The binder covers a patch of 2-amino-4-hydroxy-6-hydroxymethyldihydropteridine pyrophosphokinase, a folate pathway enzyme, here from Bacteroidota. The patch consists of an exposed strand, neighbouring loops that mix hydrophobic and charged side chains, and a small part of a helix.

Target sequence: MIGMYHKVLISLGSNMGNRKENINQAIQSIQLRLGGILAQSPLYQSPSWGYEDNSYFNNILCLSSSMQPLELMEILLQIELIQGRKRKQTEGYLARTIDIDIVLIEGLVIDHPKLKVPHPRMHLRRFVLKPAVDIAPDWIHELKFQSLSELLIQCKDDSKIKQVG

Starting minibinder, 67 residues: QYKILNYKENYLLALAEIAAFFKKKGMTEEYEGAKALEKFVEESSPSQKDEVRARMMKVHAKYLAAQ

Predicted starting complex, target first:
């Protein structure tokens, strides 16, 4: 009777302007367009990469969605682009202010030019794994066959991330 | 070419590779365990998903340790 629902982990990141507010706006847009937010991780700050760039703020959302994976990806891309355009107009910046990525979809492996699930670099990124473990420690990476907790323990990215919200 | 695999399809592909590895290494008990899991995955119902995953993690851990 009910359509098939999947849990989805989504990564949010911002390195420009009011980074907390950018992430909160993205979460509000996701709730409006998609709904089904089951959990939000704490917000983390990463060290800057390169010389003088602003540091990233990151978190992870868990959604329940019956949307086809590519359709879901298209909606998230629209949110990313619209919010980037609005921020640019308001602050005069030319760069995007929010990054939104699908990280995992429960029980699926997807190899599509526009969408790869599990995200091919998630296991290399402490700023993805730490907040993901905070809300879904036992979730299984479908290509590594390990829990997110296990992946975090073995992650070679030793960046000193800091919880900021 | 585009692929979307559910967990059963993905596990059966991985187990075939793992079983071949155990057979090549002469690890007979591990090979037979992997083949038994293949059959269990094929026959499992959705209500057994957590058991399937737990057993897959154990077989894969043995595979990693033998690498």
């Amino acid at each position: 009777m009910i359509g098939m629902y999947h849990k989805v982990l989504i990564s949010l990141g911002s390195n420009m302007g009011n980074r907390k507010e950018n992430i909160n706006q993205a979460i509000q847009s996701i709730q409006l367009r998609l709904g089904g937010i089951l959990a939000q991780s704490p917000l983390y700050q990463s060290p800057s990469w390169g010389y003088e760039d602003n540091s990233y703020f990151n978190n992870i959302l868990c959604l329940s969605s019956s949307m086809q994976p590519l359709e879901l990806m298209e909606i998230l891309l629209q949110i990313e682009l619209i919010q980037g355009r609005k921020r640019k107009q308001t602050e005069g910046y030319l760069a995007r202010t929010i990054d939104i990525d699908i990280v995992l979809i429960e029980g699926l492996v997807i190899d599509h030019p526009k969408l790869k699930v599990p995200h091919p670099r998630m296991h290399l990124r402490r700023f993805v794994l730490k907040p993901a473990v905070d809300i879904a420690p036992d979730w299984i990476h479908e290509l590594k066959f390990q829990s997110l907790s296990e992946l975090l323990i073995q992650c070679k990215d030793d960046s000193k991330i800091k919880q900021v919200g | 070419q585009y692929k979307i695999l559910n967990y059963k399809e993905n596990y059966l592909l991985a187990l075939a590779e793992i079983a071949a590895f155990f057979k090549k290494k002469g690890m007979t008990e591990e090979y037979e365990g992997a083949k038994a899991l293949e059959k269990f995955v094929e026959e499992s119902s959705p209500s057994q998903k957590d058991e399937v995953r737990a057993r897959m993690m154990k077989v894969h851990a043995k595979y990693l340790a033998a690498q």

All structures and outcomes here are computed by a prediction model, so real binding may differ.

At the start, the binder's strand pairs with the target's through backbone hydrogen bonds, from K3 to target D111 and from L5 to target V109. The binder's first and third helices gather around target F145, and the third also forms salt bridges with target E106 and E142. Each candidate is compared with the reference, the best design so far, which is initially the starting design.

## Candidate 1

What happens with I4V in the binder's strand and H60F in its third helix?

Prediction: The candidate is predicted to bind worse. In the reference, I4 rests against target I110 and H60 against target F145. The altered binder cannot be placed reliably, so its contacts offer no explanation, and neither swap can be singled out.

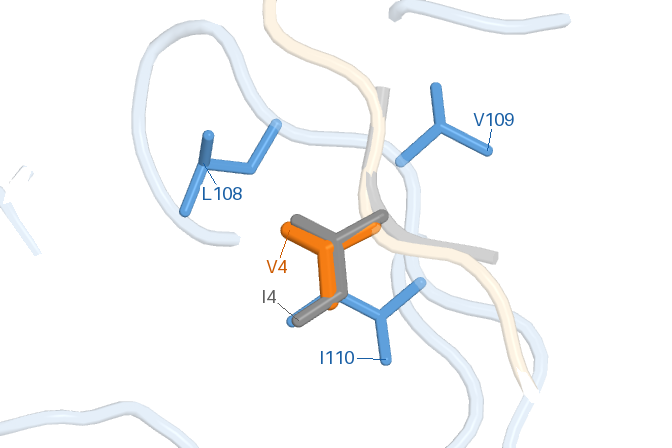
I4V near target L108, V109 and I110, with the old side chain gray, the new one orange and target residues blue. Each close-up shows one of several predicted models, with close polar atoms joined by dashes; some don't hold up in repeat predictions, and the text doesn't count them.

## Candidate 2

How does the binder fare with K3F in the strand and M57R in the third helix?

Prediction: The pair is predicted to stabilize the complex and becomes part of the reference. F3 keeps the backbone hydrogen bond to target D111 and also lies against that residue. R57 touches target I140, as methionine does, and adds a salt bridge to target E150. Arginine's long stem and charged tip plausibly suit a hydrophobic spot beside an acid, though either swap could supply the gain.

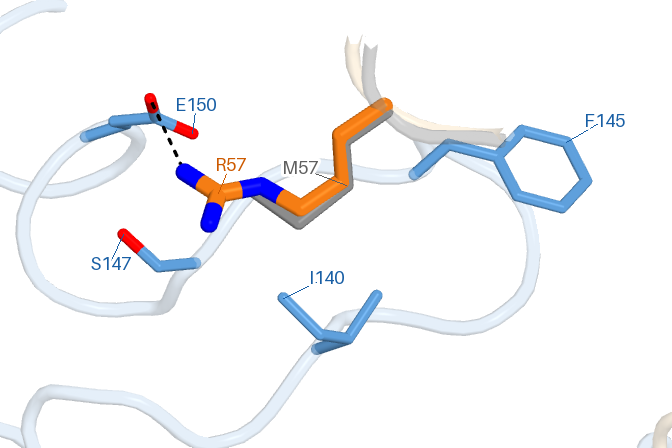
M57R with target I140, F145, S147 and E150.

## Candidate 3

Does L5I, which moves a side-chain branch in the binder's strand, matter?

Prediction: This swap is expected to be damaging. The backbone hydrogen bond to target V109 survives, while binder Y2 loses its contact with target P113. Branching nearer the backbone may shift the strand, but the local contacts show no cause.

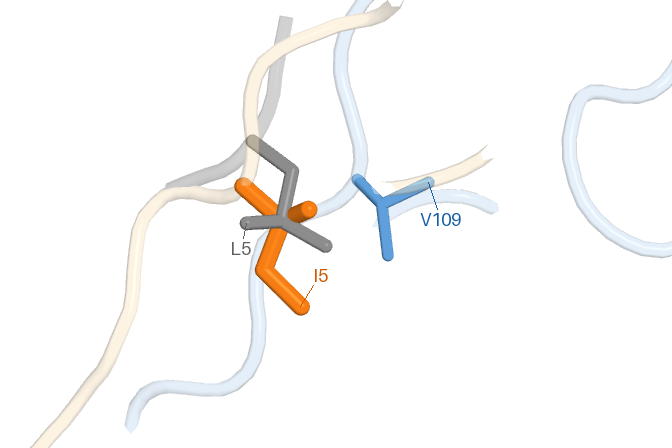
L5I beside target V109.

## Candidate 4

What does Y2E do in the loop before the binder's strand?

Prediction: It is predicted to be tolerated, with binding about the same, and the reference stays. Y2 lies against target H112 and P113, whereas E2 finds no lasting partner. Binder F3 picks up contact with target H112, which may compensate.

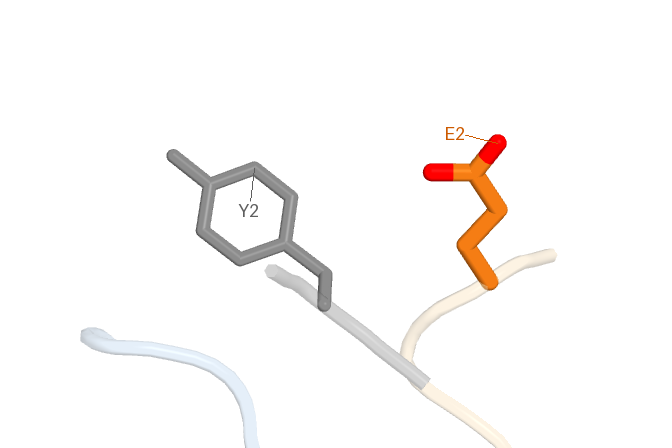
Y2E, with the old binder laid onto the new pose and no target residue near enough to be drawn.

## Candidate 5

What follows from R57F in the binder's third helix?

Prediction: Worse binding is predicted. F57 meets target F145 and Q146, giving up arginine's contact with target I140 and its salt bridge to E150. The ring's new packing apparently does not replace what arginine supplies, and R57 stays.

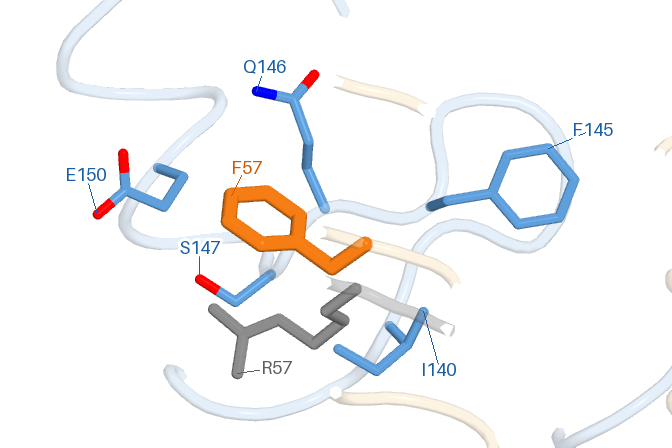
R57F among target I140, F145, Q146, S147 and E150.

## Candidate 6

How do F3R in the strand and H60F in the third helix act together?

Prediction: They are predicted to destabilize the complex. R3 retains the backbone bond to target D111 but loses the packing there, and binder Y2 parts from target P113. F60 touches target K144 and F145, but its ring cannot make histidine's hydrogen bond to the K144 backbone. Any of these losses could contribute.

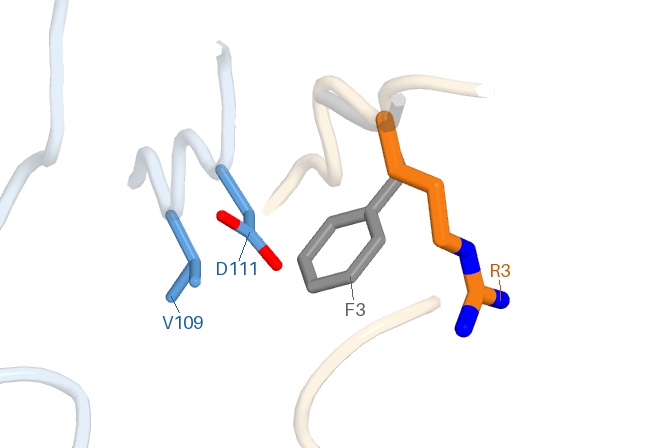
F3R beside target V109 and D111.

## Candidate 7

Suppose the binder's strand takes both I4K and L5Y: what results?

Prediction: The candidate is predicted to bind far worse. In the reference, I4 sits against target I110 and L5 bonds to the backbone of target V109; after the swaps, no trustworthy arrangement emerges. A charge beside hydrophobic I110 may be unfavorable, as may a bulkier ring at binder position 5, but these effects cannot be separated.

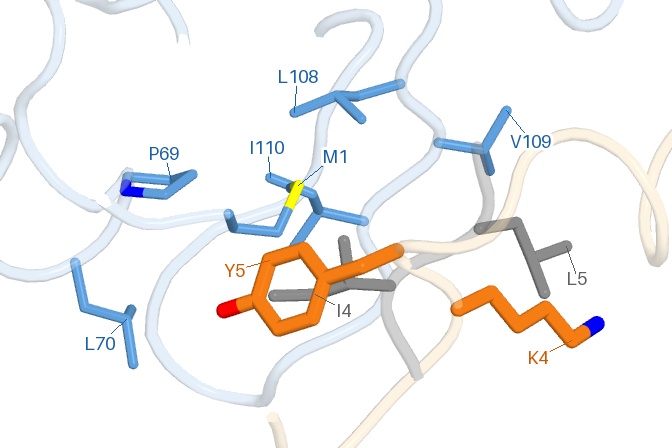
L5Y and I4K with target M1, P69, L70, L108, V109 and I110.

## Candidate 8

What is the effect of Y11I in the binder's first helix?

Prediction: The swap is predicted to be advantageous, and it joins the reference. Y11 presses against target F145, while the smaller I11 only grazes it. The contacts do not explain the gain, although a compact side chain might let the helices settle more easily around that ring.

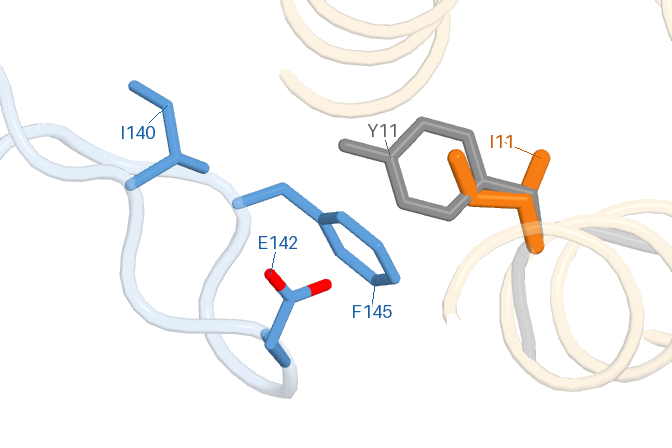
Y11I with target I140, E142 and F145.

## Candidate 9

Where do I4L in the strand and N10M in the first helix lead?

Prediction: Much worse binding is expected. In the reference, I4 contacts target I110, while N10 touches target V109 and hydrogen-bonds to the backbone of target E142. Methionine lacks the amide that makes this bond, a possible cause, but the candidate's placement is uncertain and I4L may also be responsible.

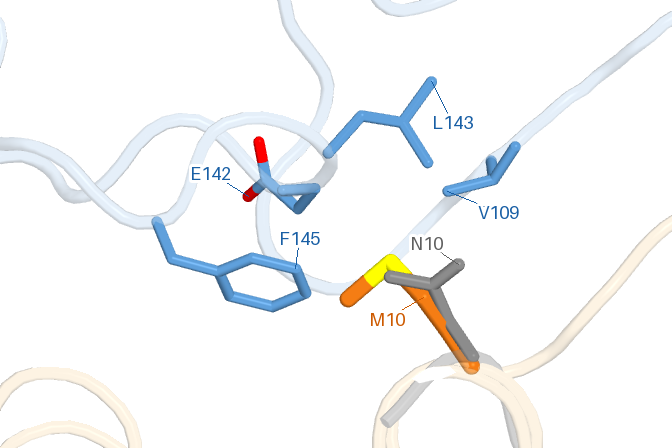
N10M among target V109, E142, L143 and F145.

## Candidate 10

What if I4V in the strand comes with K49R in the third helix?

Prediction: This combination is predicted to be damaging. V4 still reaches target I110. The salt bridge from K49 to target E106 disappears, with R49 only brushing E106 and G107. Keeping a charge thus need not keep an ion pair, though valine's smaller surface could also account for the decline.

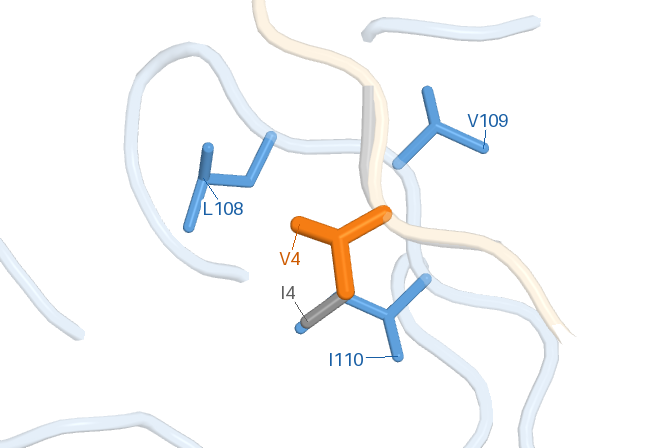
I4V beside target L108, V109 and I110.

## Candidate 11

How does the complex respond to Y2P in the binder's opening loop and R53Y in its third helix?

Prediction: The candidate is predicted to bind far better and becomes the reference. P2 preserves the contacts with target H112 and P113. Y53 trades the salt bridge to target E142 for a hydrogen bond and lies against both I140 and E142. Binder I11 also closes in on target F145. Proline may stiffen the loop, and tyrosine may suit a partly hydrophobic, partly polar site, but their shares of the gain are unknown.

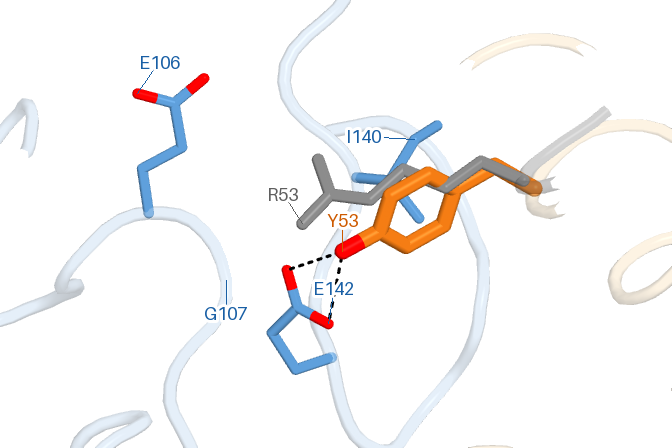
R53Y with target E106, G107, I140 and E142.

## Candidate 12

What does F3R in the binder's strand do on its own?

Prediction: It is predicted to destabilize the complex. The backbone hydrogen bond to target D111 persists, but the packing against that residue goes. Although arginine looks like a natural partner for aspartate, no salt bridge appears, suggesting that the ring's fit is worth more here than an opposite charge.

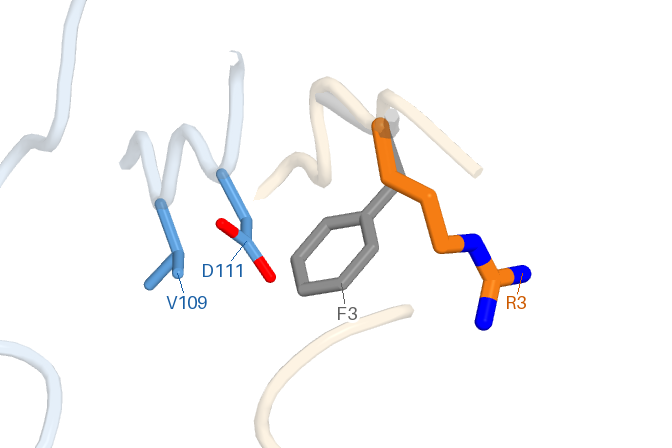
F3R with target V109 and D111.

## Candidate 13

What comes of M27R in a binder loop plus H60F in the third helix?

Prediction: Predicted binding is essentially unchanged, so the reference is kept. Neither residue at position 27 engages the target consistently. F60 maintains histidine's contact with target F145 and adds one with K144, without evident benefit. Either ring seems acceptable in this setting.

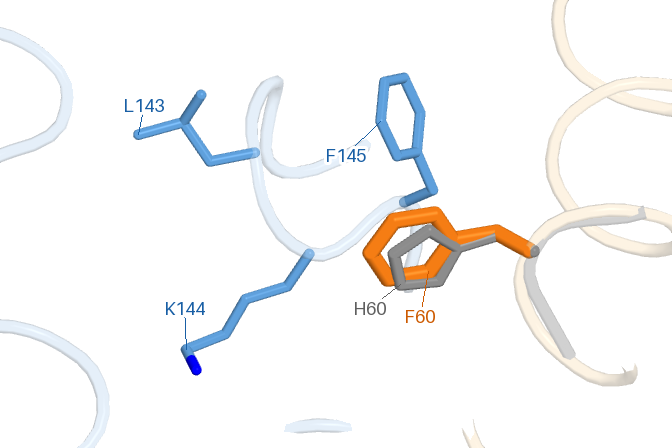
H60F beside target L143, K144 and F145.

## Candidate 14

How do P2H in the opening loop and I11W in the first helix affect the binder?

Prediction: Together they are predicted to be severely damaging. H2 loses proline's hold on target H112 and P113. W11 stays against target F145 and hydrogen-bonds to E142, while binder F3 now touches target H112 and binder I4 reaches target P69. These additions may reflect a shifted binder more than a better fit, and either swap could be the cause.

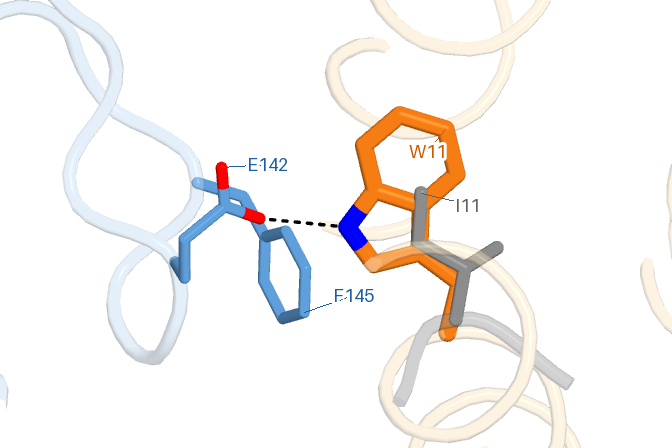
I11W with target E142 and F145.

## Candidate 15

What about the neighbouring binder swaps P2R and F3I?

Prediction: The pair is predicted to destabilize the complex greatly. R2 makes no stable contact, leaving target H112 and P113, and I3 keeps the backbone bond to target D111 without phenylalanine's packing. Strand pairing alone seems unable to make up for these side chains.

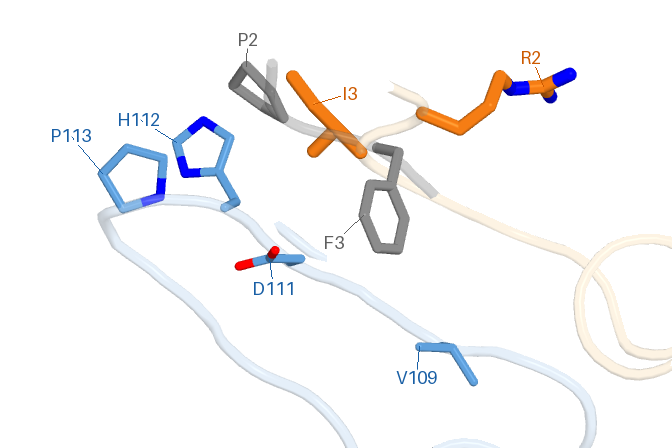
F3I and P2R with target V109, D111, H112 and P113.

## Candidate 16

What results from F3P in the strand and Y53F in the third helix?

Prediction: This candidate is expected to bind far worse. P3 retains a backbone bond to target D111 but no packing, and binder P2 comes away from target H112 and P113. F53, lacking the hydroxyl, loses the hydrogen bond and packing with target E142 and sits against I140 and F145. Binder R57 also loses its contact with target F145. Both a strand distorted by proline and the missing hydroxyl are plausible causes.

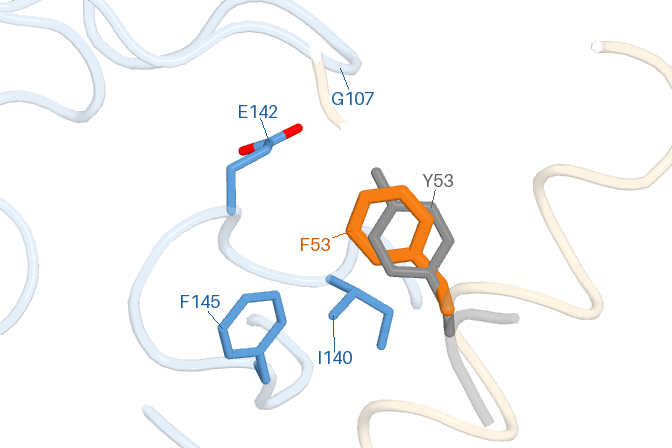
Y53F among target G107, I140, E142 and F145.

## Candidate 17

How does the binder fare with N10Y and I11L in its first helix?

Prediction: It is predicted to bind worse, and the reference stands. Y10 touches target V109 and L143 but forfeits asparagine's hydrogen bond to the E142 backbone; L11 stays against target F145. Elsewhere, binder Y53 leaves target E142 and meets F145, and binder R57 loses target I140. Binder F3 gains contact with target V109 and I110, but the added packing apparently fails to offset the losses around E142.

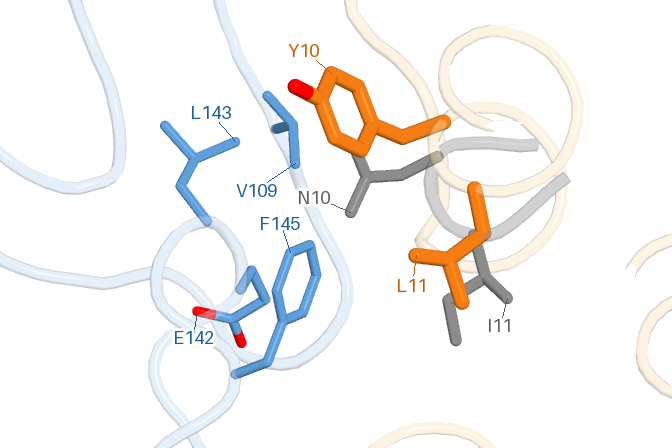
N10Y and I11L with target V109, E142, L143 and F145.

## The resulting design

The best design overall is candidate 11, which carries Y2P, K3F, Y11I, R53Y and M57R. It is predicted to bind far better than the start, with a confidently modelled interface.

Final sequence: QPFILNYKENILLALAEIAAFFKKKGMTEEYEGAKALEKFVEESSPSQKDEVYARMRKVHAKYLAAQ

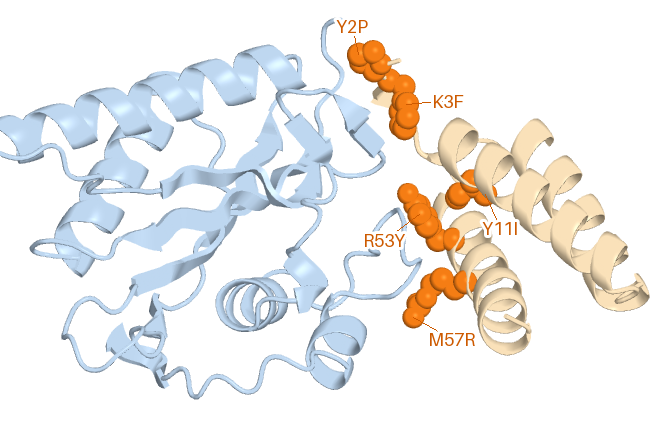
The whole final complex, with the target pale blue, the binder pale orange and side chains that differ from the start as orange spheres.

## What this target wants

Along the target's strand and adjoining loops, the predictions favor backbone pairing from binder positions 3, 5 and 7 to target D111, V109 and G107, supported by fitted side chains. These include proline at 2 against target H112 and P113, phenylalanine at 3 against D111, and isoleucine at 4 against I110.

Around target F145, they favor a compact hydrophobic residue at binder position 11, alongside A14, M56 and a ring at 60. Polar groups complete the interface: binder N10 and Y53 hydrogen-bond to target E142, binder K49 pairs with target E106, and binder R57 spans target I140, F145 and E150.

Single swaps argue against arginine at binder position 3, isoleucine at 5 and phenylalanine at 57. With less certainty, because the swaps come in pairs, the predictions also disfavor replacing binder P2 or I4, disturbing the K49 salt bridge, or trading the hydrogen bonds of N10 and Y53 for hydrophobic contact.